# Fitting a minibinder to a bacterial DNA methyltransferase

The binder in this study covered a mixed surface on a bacterial DNA methyltransferase: an exposed strand carrying arginines and a histidine, a nearby helix presenting a tryptophan, and loops with several basic side chains.

Target sequence: MPNARTLCKSMTDAERRLWSLLRDRQLGGHKFRRQHPLGSYVLDFACVGQQLAVEVDGGQHANSEHDRQRTSWLEEQGWRVLRFWNNEVLTNAEGVIRRIAEALRES

Starting minibinder, 85 residues: MIEEYRRLLELLERVREADREADETGDFAPYYDAVYEAALFTARIFGEEEGEKVYEALWGDYTDEALDAIIAEVRRRLAEAERAA

A model of the two together, with the target as the first chain:
Amino acid sequence: MPNARTLCKSMTDAERRLWSLLRDRQLGGHKFRRQHPLGSYVLDFACVGQQLAVEVDGGQHANSEHDRQRTSWLEEQGWRVLRFWNNEVLTNAEGVIRRIAEALRES
Amino acid sequence: MIEEYRRLLELLERVREADREADETGDFAPYYDAVYEAALFTARIFGEEEGEKVYEALWGDYTDEALDAIIAEVRRRLAEAERAA
């Protein structure tokens, strides 16, 4: 079981912005949690009941082999993964929320 | 058994409280700690299988309904134990 203390990391500005819109069941009544432990991974944002992971990425080149392995493993567990750039969240939060809402409806 | 059921109810209500606090702060470590503590107590008192049921219900697929159902069952058992005493 993951060490709960590793979940005390501070939020980036993009993570704080997105959390302000997901918390308190604001998006369709769905419960999100931050830094959700799953297997050997920790998910940035997770809607566990819908098995939807939302990842906020600061890098412009996010298609590493580790990212592909992570995504493949999560999908094998029944999870869907959405990824957004930090600046997408900060400059187009409404669009990010729309895409998350669409994914929740397709579940 | 009465004291153990009462203690378990306290731990389960702490899970609810920790979840609310984490929702406000964004820090879910206290929530996961509370789930773990409730599951460990259950396992110690009522057996490993029962502890695993609590853990899996609250960790993997937690909903308010899942917690409410666990609390209701423990309350039912407490009431039965109180009548038998």
């Amino acid at each position: 079981m993951p060490n709960a203390r590793t979940l005390c990391k501070s939020m980036t500005d993009a993570e704080r912005r997105l959390w302000s819109l997901l918390r308190d069941r604001q998006l369709g009544g769905h419960k999100f949690r931050r830094q959700h432990p799953l297997g050997s991974y920790v998910l940035d944002f997770a809607c566990v009941g819908q098995q939807l992971a939302v990842e906020v990425d600061g890098g412009q080149h996010a298609n590493s082999e580790h990212d592909r392995q992570r995504t493949s493993w999560l999908e094998e567990q029944g999870w869907r993964v959405l990824r957004f750039w930090n600046n997408e969240v900060l400059t187009n939060a409404e669009g990010v929320i729309r895409r998350i809402a669409e994914a929740l409806r397709e579940s | 058994m009465i004291e153990e059921y009462r203690r378990l109810l306290e731990l389960l209500e702490r899970v609810r409280e920790a979840d609310r606090e984490a929702d406000e702060t964004g820090d879910f470590a206290p929530y996961y700690d509370a789930v773990y503590e409730a599951a460990l107590f259950t396992a110690r008192i009522f057996g490993e299988e029962e502890g695993e049921k609590v853990y899996e219900a609250l960790w993997g697929d937690y909903t308010d309904e899942a917690l409410d159902a666990i609390i209701a069952e423990v309350r039912r058992r407490l009431a039965e134990a109180e009548r038998a005493a």

At the start, the binder's first helix set Asp19, Asp23 and Glu24 against the target's basic patch of Arg23, Lys31 and Arg33. Its second helix laid Phe28, Tyr31 and Tyr32 along the target strand from Arg33 to Pro37, with Phe28 also reaching target Trp19.

Each variant was made by substitution in the current lead, the best binder design up to that point. All structures and binding effects described here were predicted by computation, not measured.

## The target strand and the basic patch

Leu58Gln, in the binder's third helix, was predicted to be beneficial. Leucine had made no lasting contact, while glutamine grazed target Arg33, His36 and Val48. The binder shifted, and its Tyr32 gained a hydrogen bond to the backbone of target Arg34 and contact with Gln35, although binder Asp23 lost its salt bridge to target Lys31. The new seating may have mattered more than the glutamine's own contacts. This variant became the current lead.

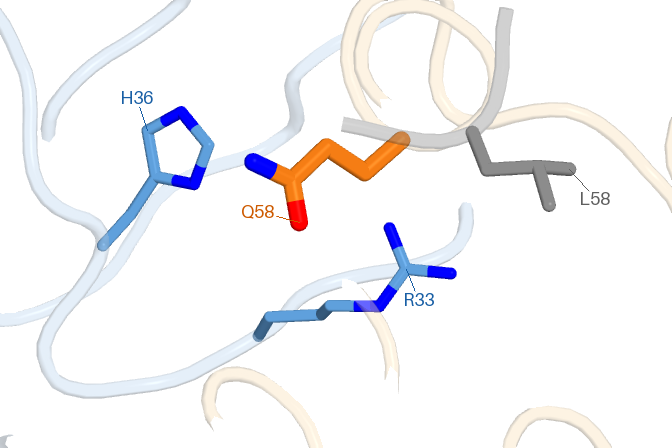
Leu58Gln, with the old side chain in gray, the new one in orange, and target Arg33 and His36 in blue. Here and below, any dashes link polar atoms that lie close in one sampled model; the text counts only contacts that most of the models share.

Phe28Tyr, in the second helix, was predicted to be neutral. Either ring rested against target Trp19, Arg33 and Arg34. A new backbone hydrogen bond to target Gln35 brought no clear advantage, and the lead stayed unchanged.

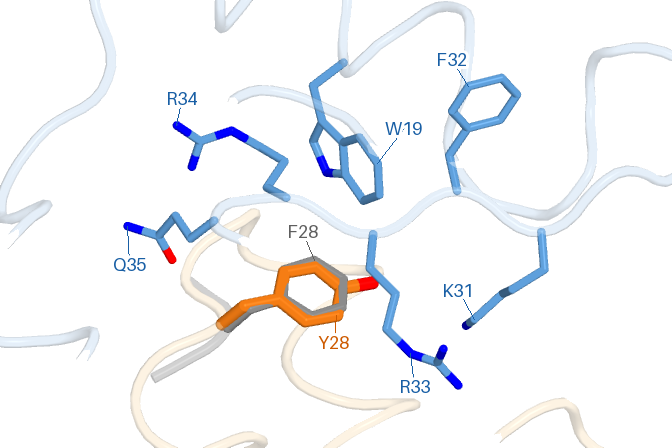
Phe28Tyr beside target Trp19 and Lys31 through Gln35.

Asp23Glu, near the end of the first helix, ranked far lower. Aspartate had formed a salt bridge with target Arg23 and hydrogen bonds involving Trp19, Arg23 and Asp24. With glutamate, the binder could not be placed reliably, so the longer side chain may have fitted poorly in this particular lead.

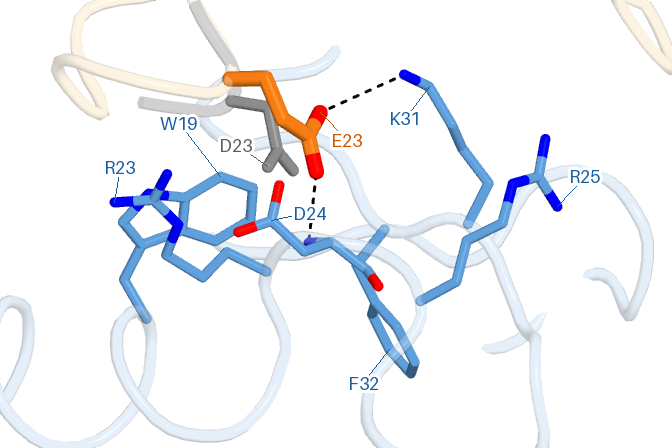
Asp23Glu among target Trp19, Arg23, Asp24 and Lys31.

Combining Asp23Leu, Asp27Glu, Phe28Val and Tyr32Phe was predicted to be strongly deleterious, and no dependable complex emerged. The substitutions removed the charge facing target Arg23, the ring against Trp19 and the hydroxyl near His36, and lengthened a loop acid. Any of these could have contributed.

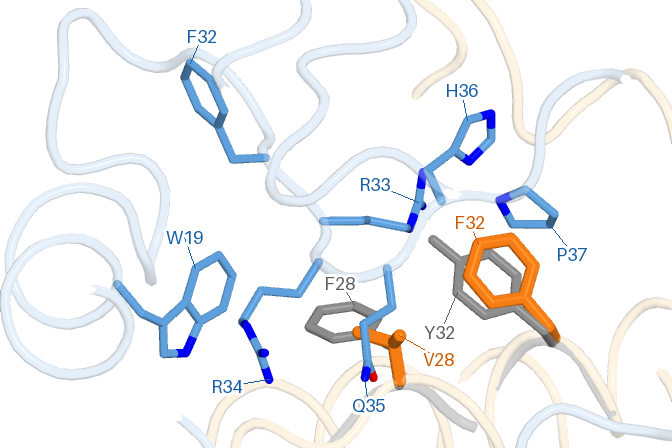
Tyr32Phe and Phe28Val, overlaid on the earlier pose, with target Trp19 and Phe32 through Pro37.

Asp27Gln, Ala29Glu and Tyr31Trp together made a much poorer predicted binder. Binder Asp27 and Ala29 had only skimmed the target, whereas Tyr31 had leaned on target Arg33 and hydrogen-bonded to it. Replacing that tyrosine was a plausible cause, but the variant's placement was too uncertain to tell.

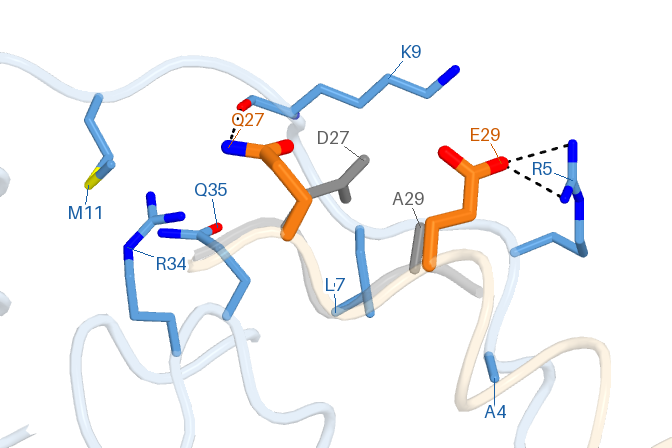
Ala29Glu and Asp27Gln near target Arg5, Lys9 and Gln35.

## The end of the first helix and the third helix

The variant with Asp23Glu, Thr25Ser, Phe28Tyr and Asp61Leu was predicted to bind more tightly and became the current lead. In a shifted pose, binder Glu23 paired with target Lys31 instead of Arg23 and lay against Trp19 and Asp24. Binder Tyr28 kept the old ring's contacts, while positions 25 and 61 gave up their faint ones. Binder Tyr62 gained a backbone hydrogen bond to target Arg33 and contact with His36.

Asp23Glu had ranked far lower alone, so its companions apparently allowed an arrangement that suited glutamate. No single substitution could be credited with the gain.

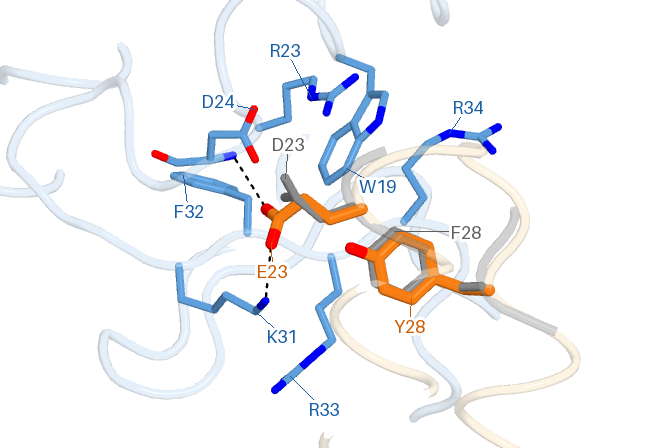
Asp23Glu and Phe28Tyr with target Trp19, Asp24, Lys31, Arg33 and Arg34.

Ala22Gly, Tyr55Ala and Trp59Tyr were predicted to be helpful as a set, and all were carried forward. Binder Gly22 came lightly against target Trp19, and neighboring Glu23 gained a backbone hydrogen bond to target Arg23. In the third helix, position 55 lost its hydrogen bond to target Gly39, and position 59 traded packing against target Leu38 and Trp79 for a brush with Gln51. Smaller side chains may have let the binder settle better, though the contacts did not clearly explain the gain.

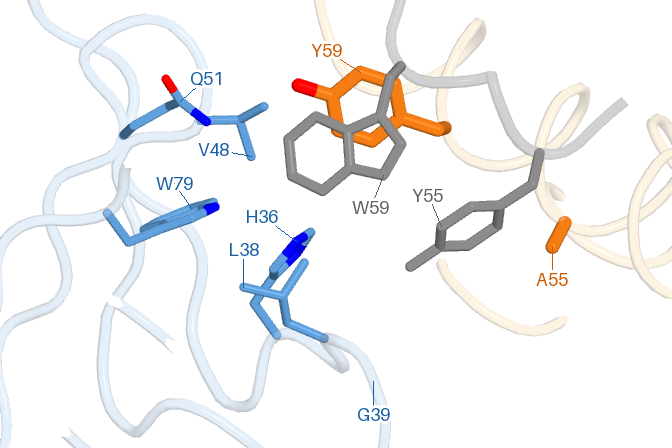
Trp59Tyr and Tyr55Ala near target Leu38, Gly39, Gln51 and Trp79.

## The aromatic face and its acidic neighbors

With Asp19Glu, Glu23Thr and Tyr28Ser, the design ranked far lower. Binder Glu19 preserved the salt bridges to target Lys31 and Arg33, but Thr23 had no charge to offer Lys31. Binder Ser28 hydrogen-bonded to the backbone of target Arg34, while binder Tyr32 lost its bond to that backbone, and the ring packing at 28 disappeared. New salt bridges elsewhere evidently did not compensate.

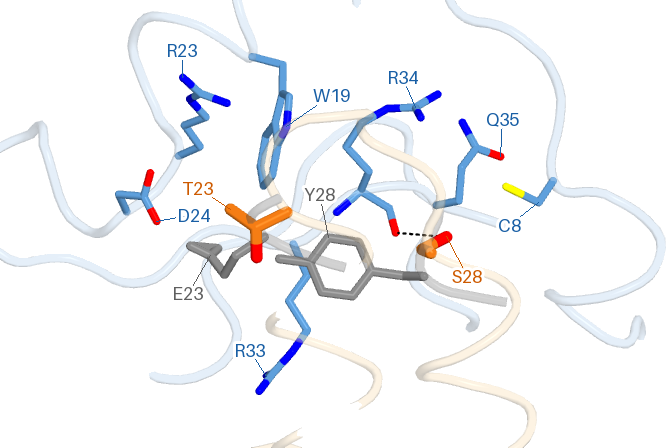
Glu23Thr and Tyr28Ser with target Trp19, Arg23, Arg33 and Arg34.

Tyr32Thr alone was predicted to be harmful. Tyrosine had stretched across target Gln35, His36 and Pro37, hydrogen-bonding to His36 and the Arg34 backbone. Threonine made only glancing contact with Gln35 and Pro37, and was probably too short to cover this stretch of strand.

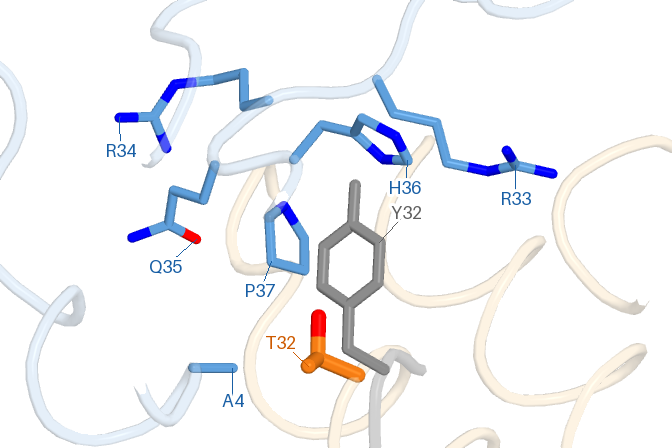
Tyr32Thr along the target strand from Arg33 to Pro37.

A variant carrying Asp19Ala, Glu24Met and Ser25Met was predicted to bind much more weakly, with no well-defined position on the target. Binder residues 24 and 25 had been marginal to the interface, while Asp19 had bridged target Lys31 and Arg33. The lost charge was the likeliest explanation, although it was not tested alone.

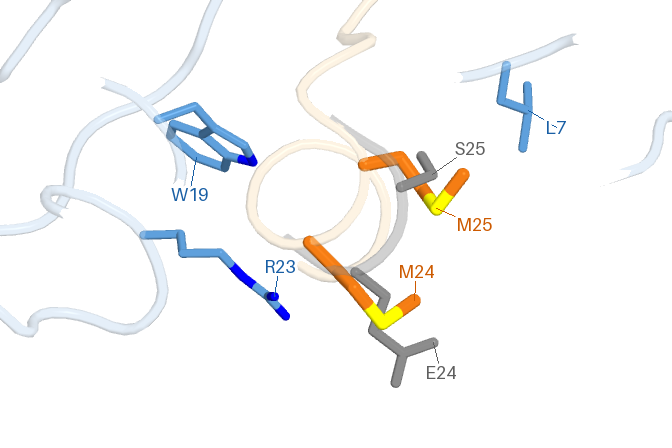
Ser25Met and Glu24Met, superimposed on the earlier pose, near target Leu7, Trp19 and Arg23.

Asp27Glu, Tyr31Arg and Tyr59Trp were together predicted to be very harmful. Binder Arg31 still lay against target Arg33, but it lost the tyrosine's hydrogen bond and put like charges side by side. Binder Tyr62 also left target Val48. These costs may have outweighed the new packing of binder Trp59 against target Met1 and Pro37.

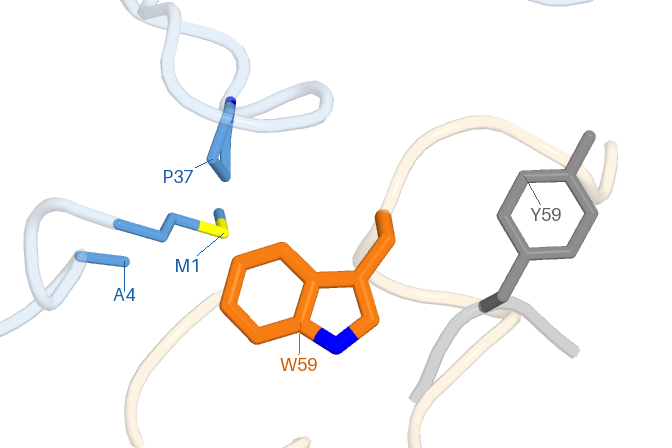
Tyr59Trp, with the old binder overlaid on the new pose, near target Met1, Ala4 and Pro37.

Tyr28Asp gave a far poorer predicted binder. Aspartate formed a salt bridge with target Arg33 but surrendered the ring's packing against Trp19, Arg33 and Arg34. The binder moved, and its Glu23 lost hydrogen bonds to target Arg23 and Asp24. Despite the surrounding positive charge, this site seemed to prefer a broad ring, which can lie against tryptophan and the long side chains of arginine.

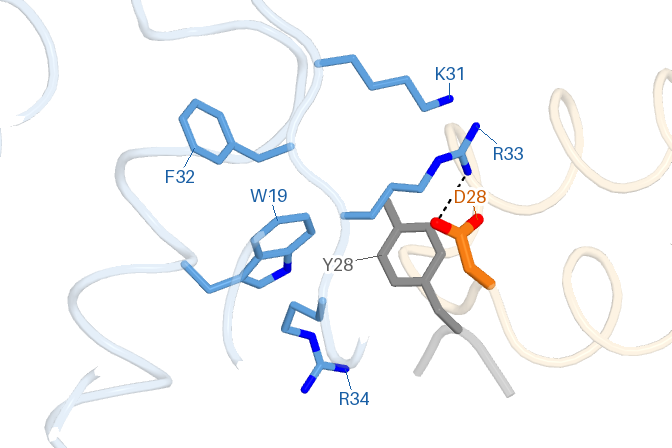
Tyr28Asp facing target Trp19, Arg33 and Arg34.

## The binder's loop and the residues around it

Glu23Leu, Gly26His, Tyr31Gln and Tyr62Glu ranked far below the current lead and yielded no trustworthy pose. In the lead, the backbone of binder Gly26 had hydrogen-bonded to target Arg34, and binder Tyr62 had rested on target His36 and Val48. The variant also removed the acid facing target Lys31 and a ring against Arg33, so the cause could not be isolated.

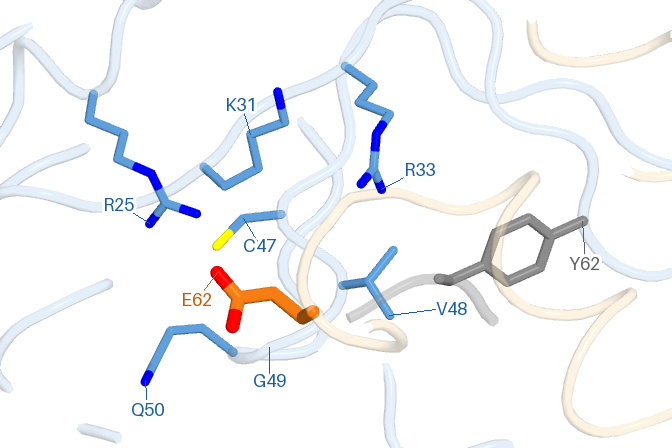
Tyr62Glu, placed on the earlier pose, near target Lys31, Arg33 and Val48.

The combination of Glu23Asp, Gly26Lys, Tyr28Ile and Tyr32Gln was predicted to be highly deleterious. No reliable arrangement was found. Aspartate at 23 had served in earlier leads, but here it came with the loss of rings along the target strand and a new positive charge near target Arg34, either of which might have been costly.

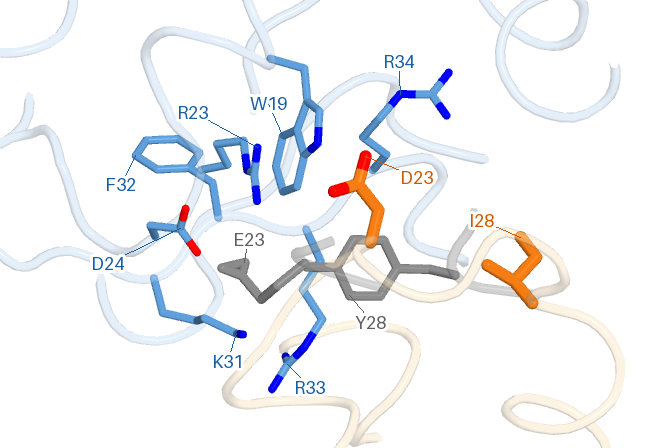
Glu23Asp and Tyr28Ile with target Trp19, Arg23, Lys31 and Arg33.

Asp19Tyr, Gly26Val and Tyr32Asn produced a design predicted to bind far more weakly, with its placement unresolved. It lacked the acid facing target Lys31 and Arg33 and the ring over His36 and Pro37. Valine may also have strained a loop shape accessible to glycine, though Gly26 was never changed alone.

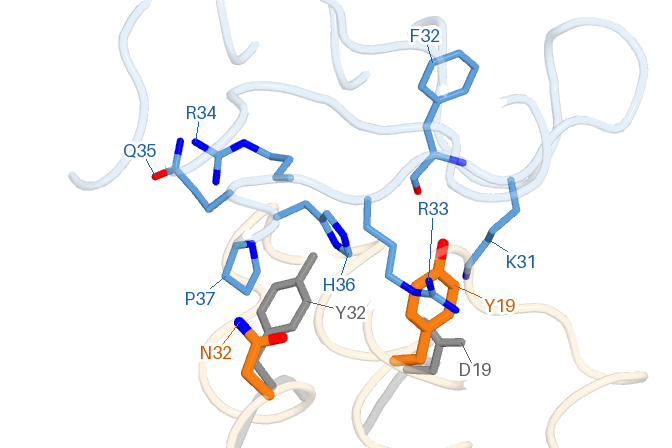
Tyr32Asn and Asp19Tyr, set onto the earlier pose, along target Lys31 through Pro37.

Tyr28Arg ranked much lower too. Where tyrosine had nestled against target Trp19, Arg33 and Arg34, arginine left no convincing complex. Loss of the ring, as with aspartate here, was a likely cause, perhaps compounded by repulsion from the target's arginines.

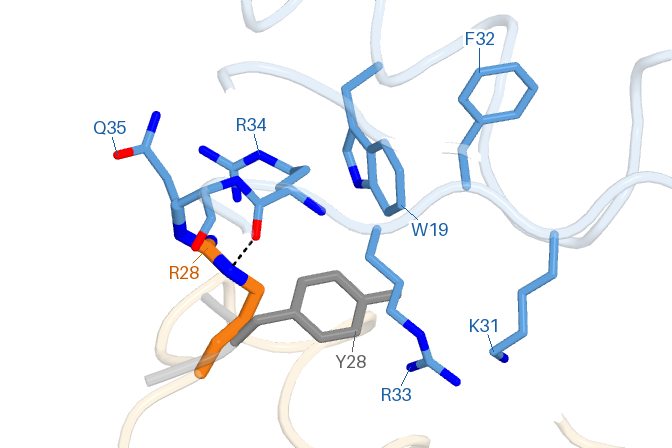
Tyr28Arg beside target Trp19, Arg33 and Arg34.

## The interface as a whole

The best design carried Ala22Gly, Asp23Glu, Thr25Ser, Phe28Tyr, Tyr55Ala, Leu58Gln, Trp59Tyr and Asp61Leu. It was a far better predicted binder than the starting design, and its interface was modelled with confidence.

Final sequence: MIEEYRRLLELLERVREADREGEESGDYAPYYDAVYEAALFTARIFGEEEGEKVAEAQYGLYTDEALDAIIAEVRRRLAEAERAA

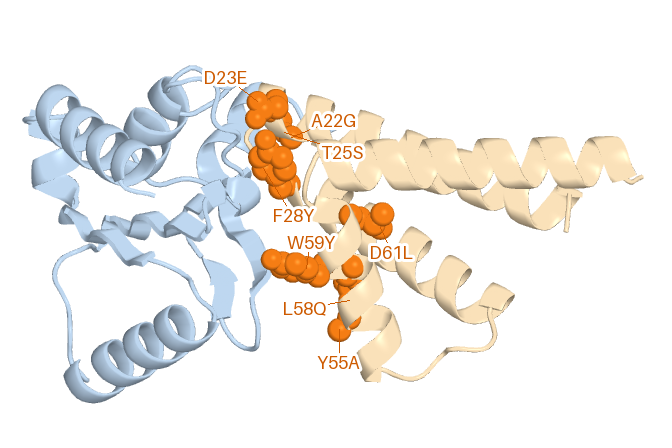
The final complex, with the target in pale blue, the binder in pale orange, and side chains that differ from the start as orange spheres.

The predictions favored aromatic side chains along the target strand, flanked by acids. The clearest evidence supported phenylalanine or tyrosine at binder position 28, against target Trp19, Arg33 and Arg34, and tyrosine at 32, across target Gln35 to Pro37. Combined substitutions suggested also keeping binder Tyr31, Tyr62 and the loop's Gly26. Binder Asp19, Glu23 and Asp64 complemented the target's basic residues, although the preferred acid at 23 depended on the surrounding sequence.

The predictions disfavored replacing the central rings with small or charged residues, even for a new salt bridge. Variants that removed the acids at 19 or 23, or added positive charge near target Arg33 and Arg34, also fared badly. Every gain included a change within positions 55 to 61 of the third helix and kept the second helix's aromatic face.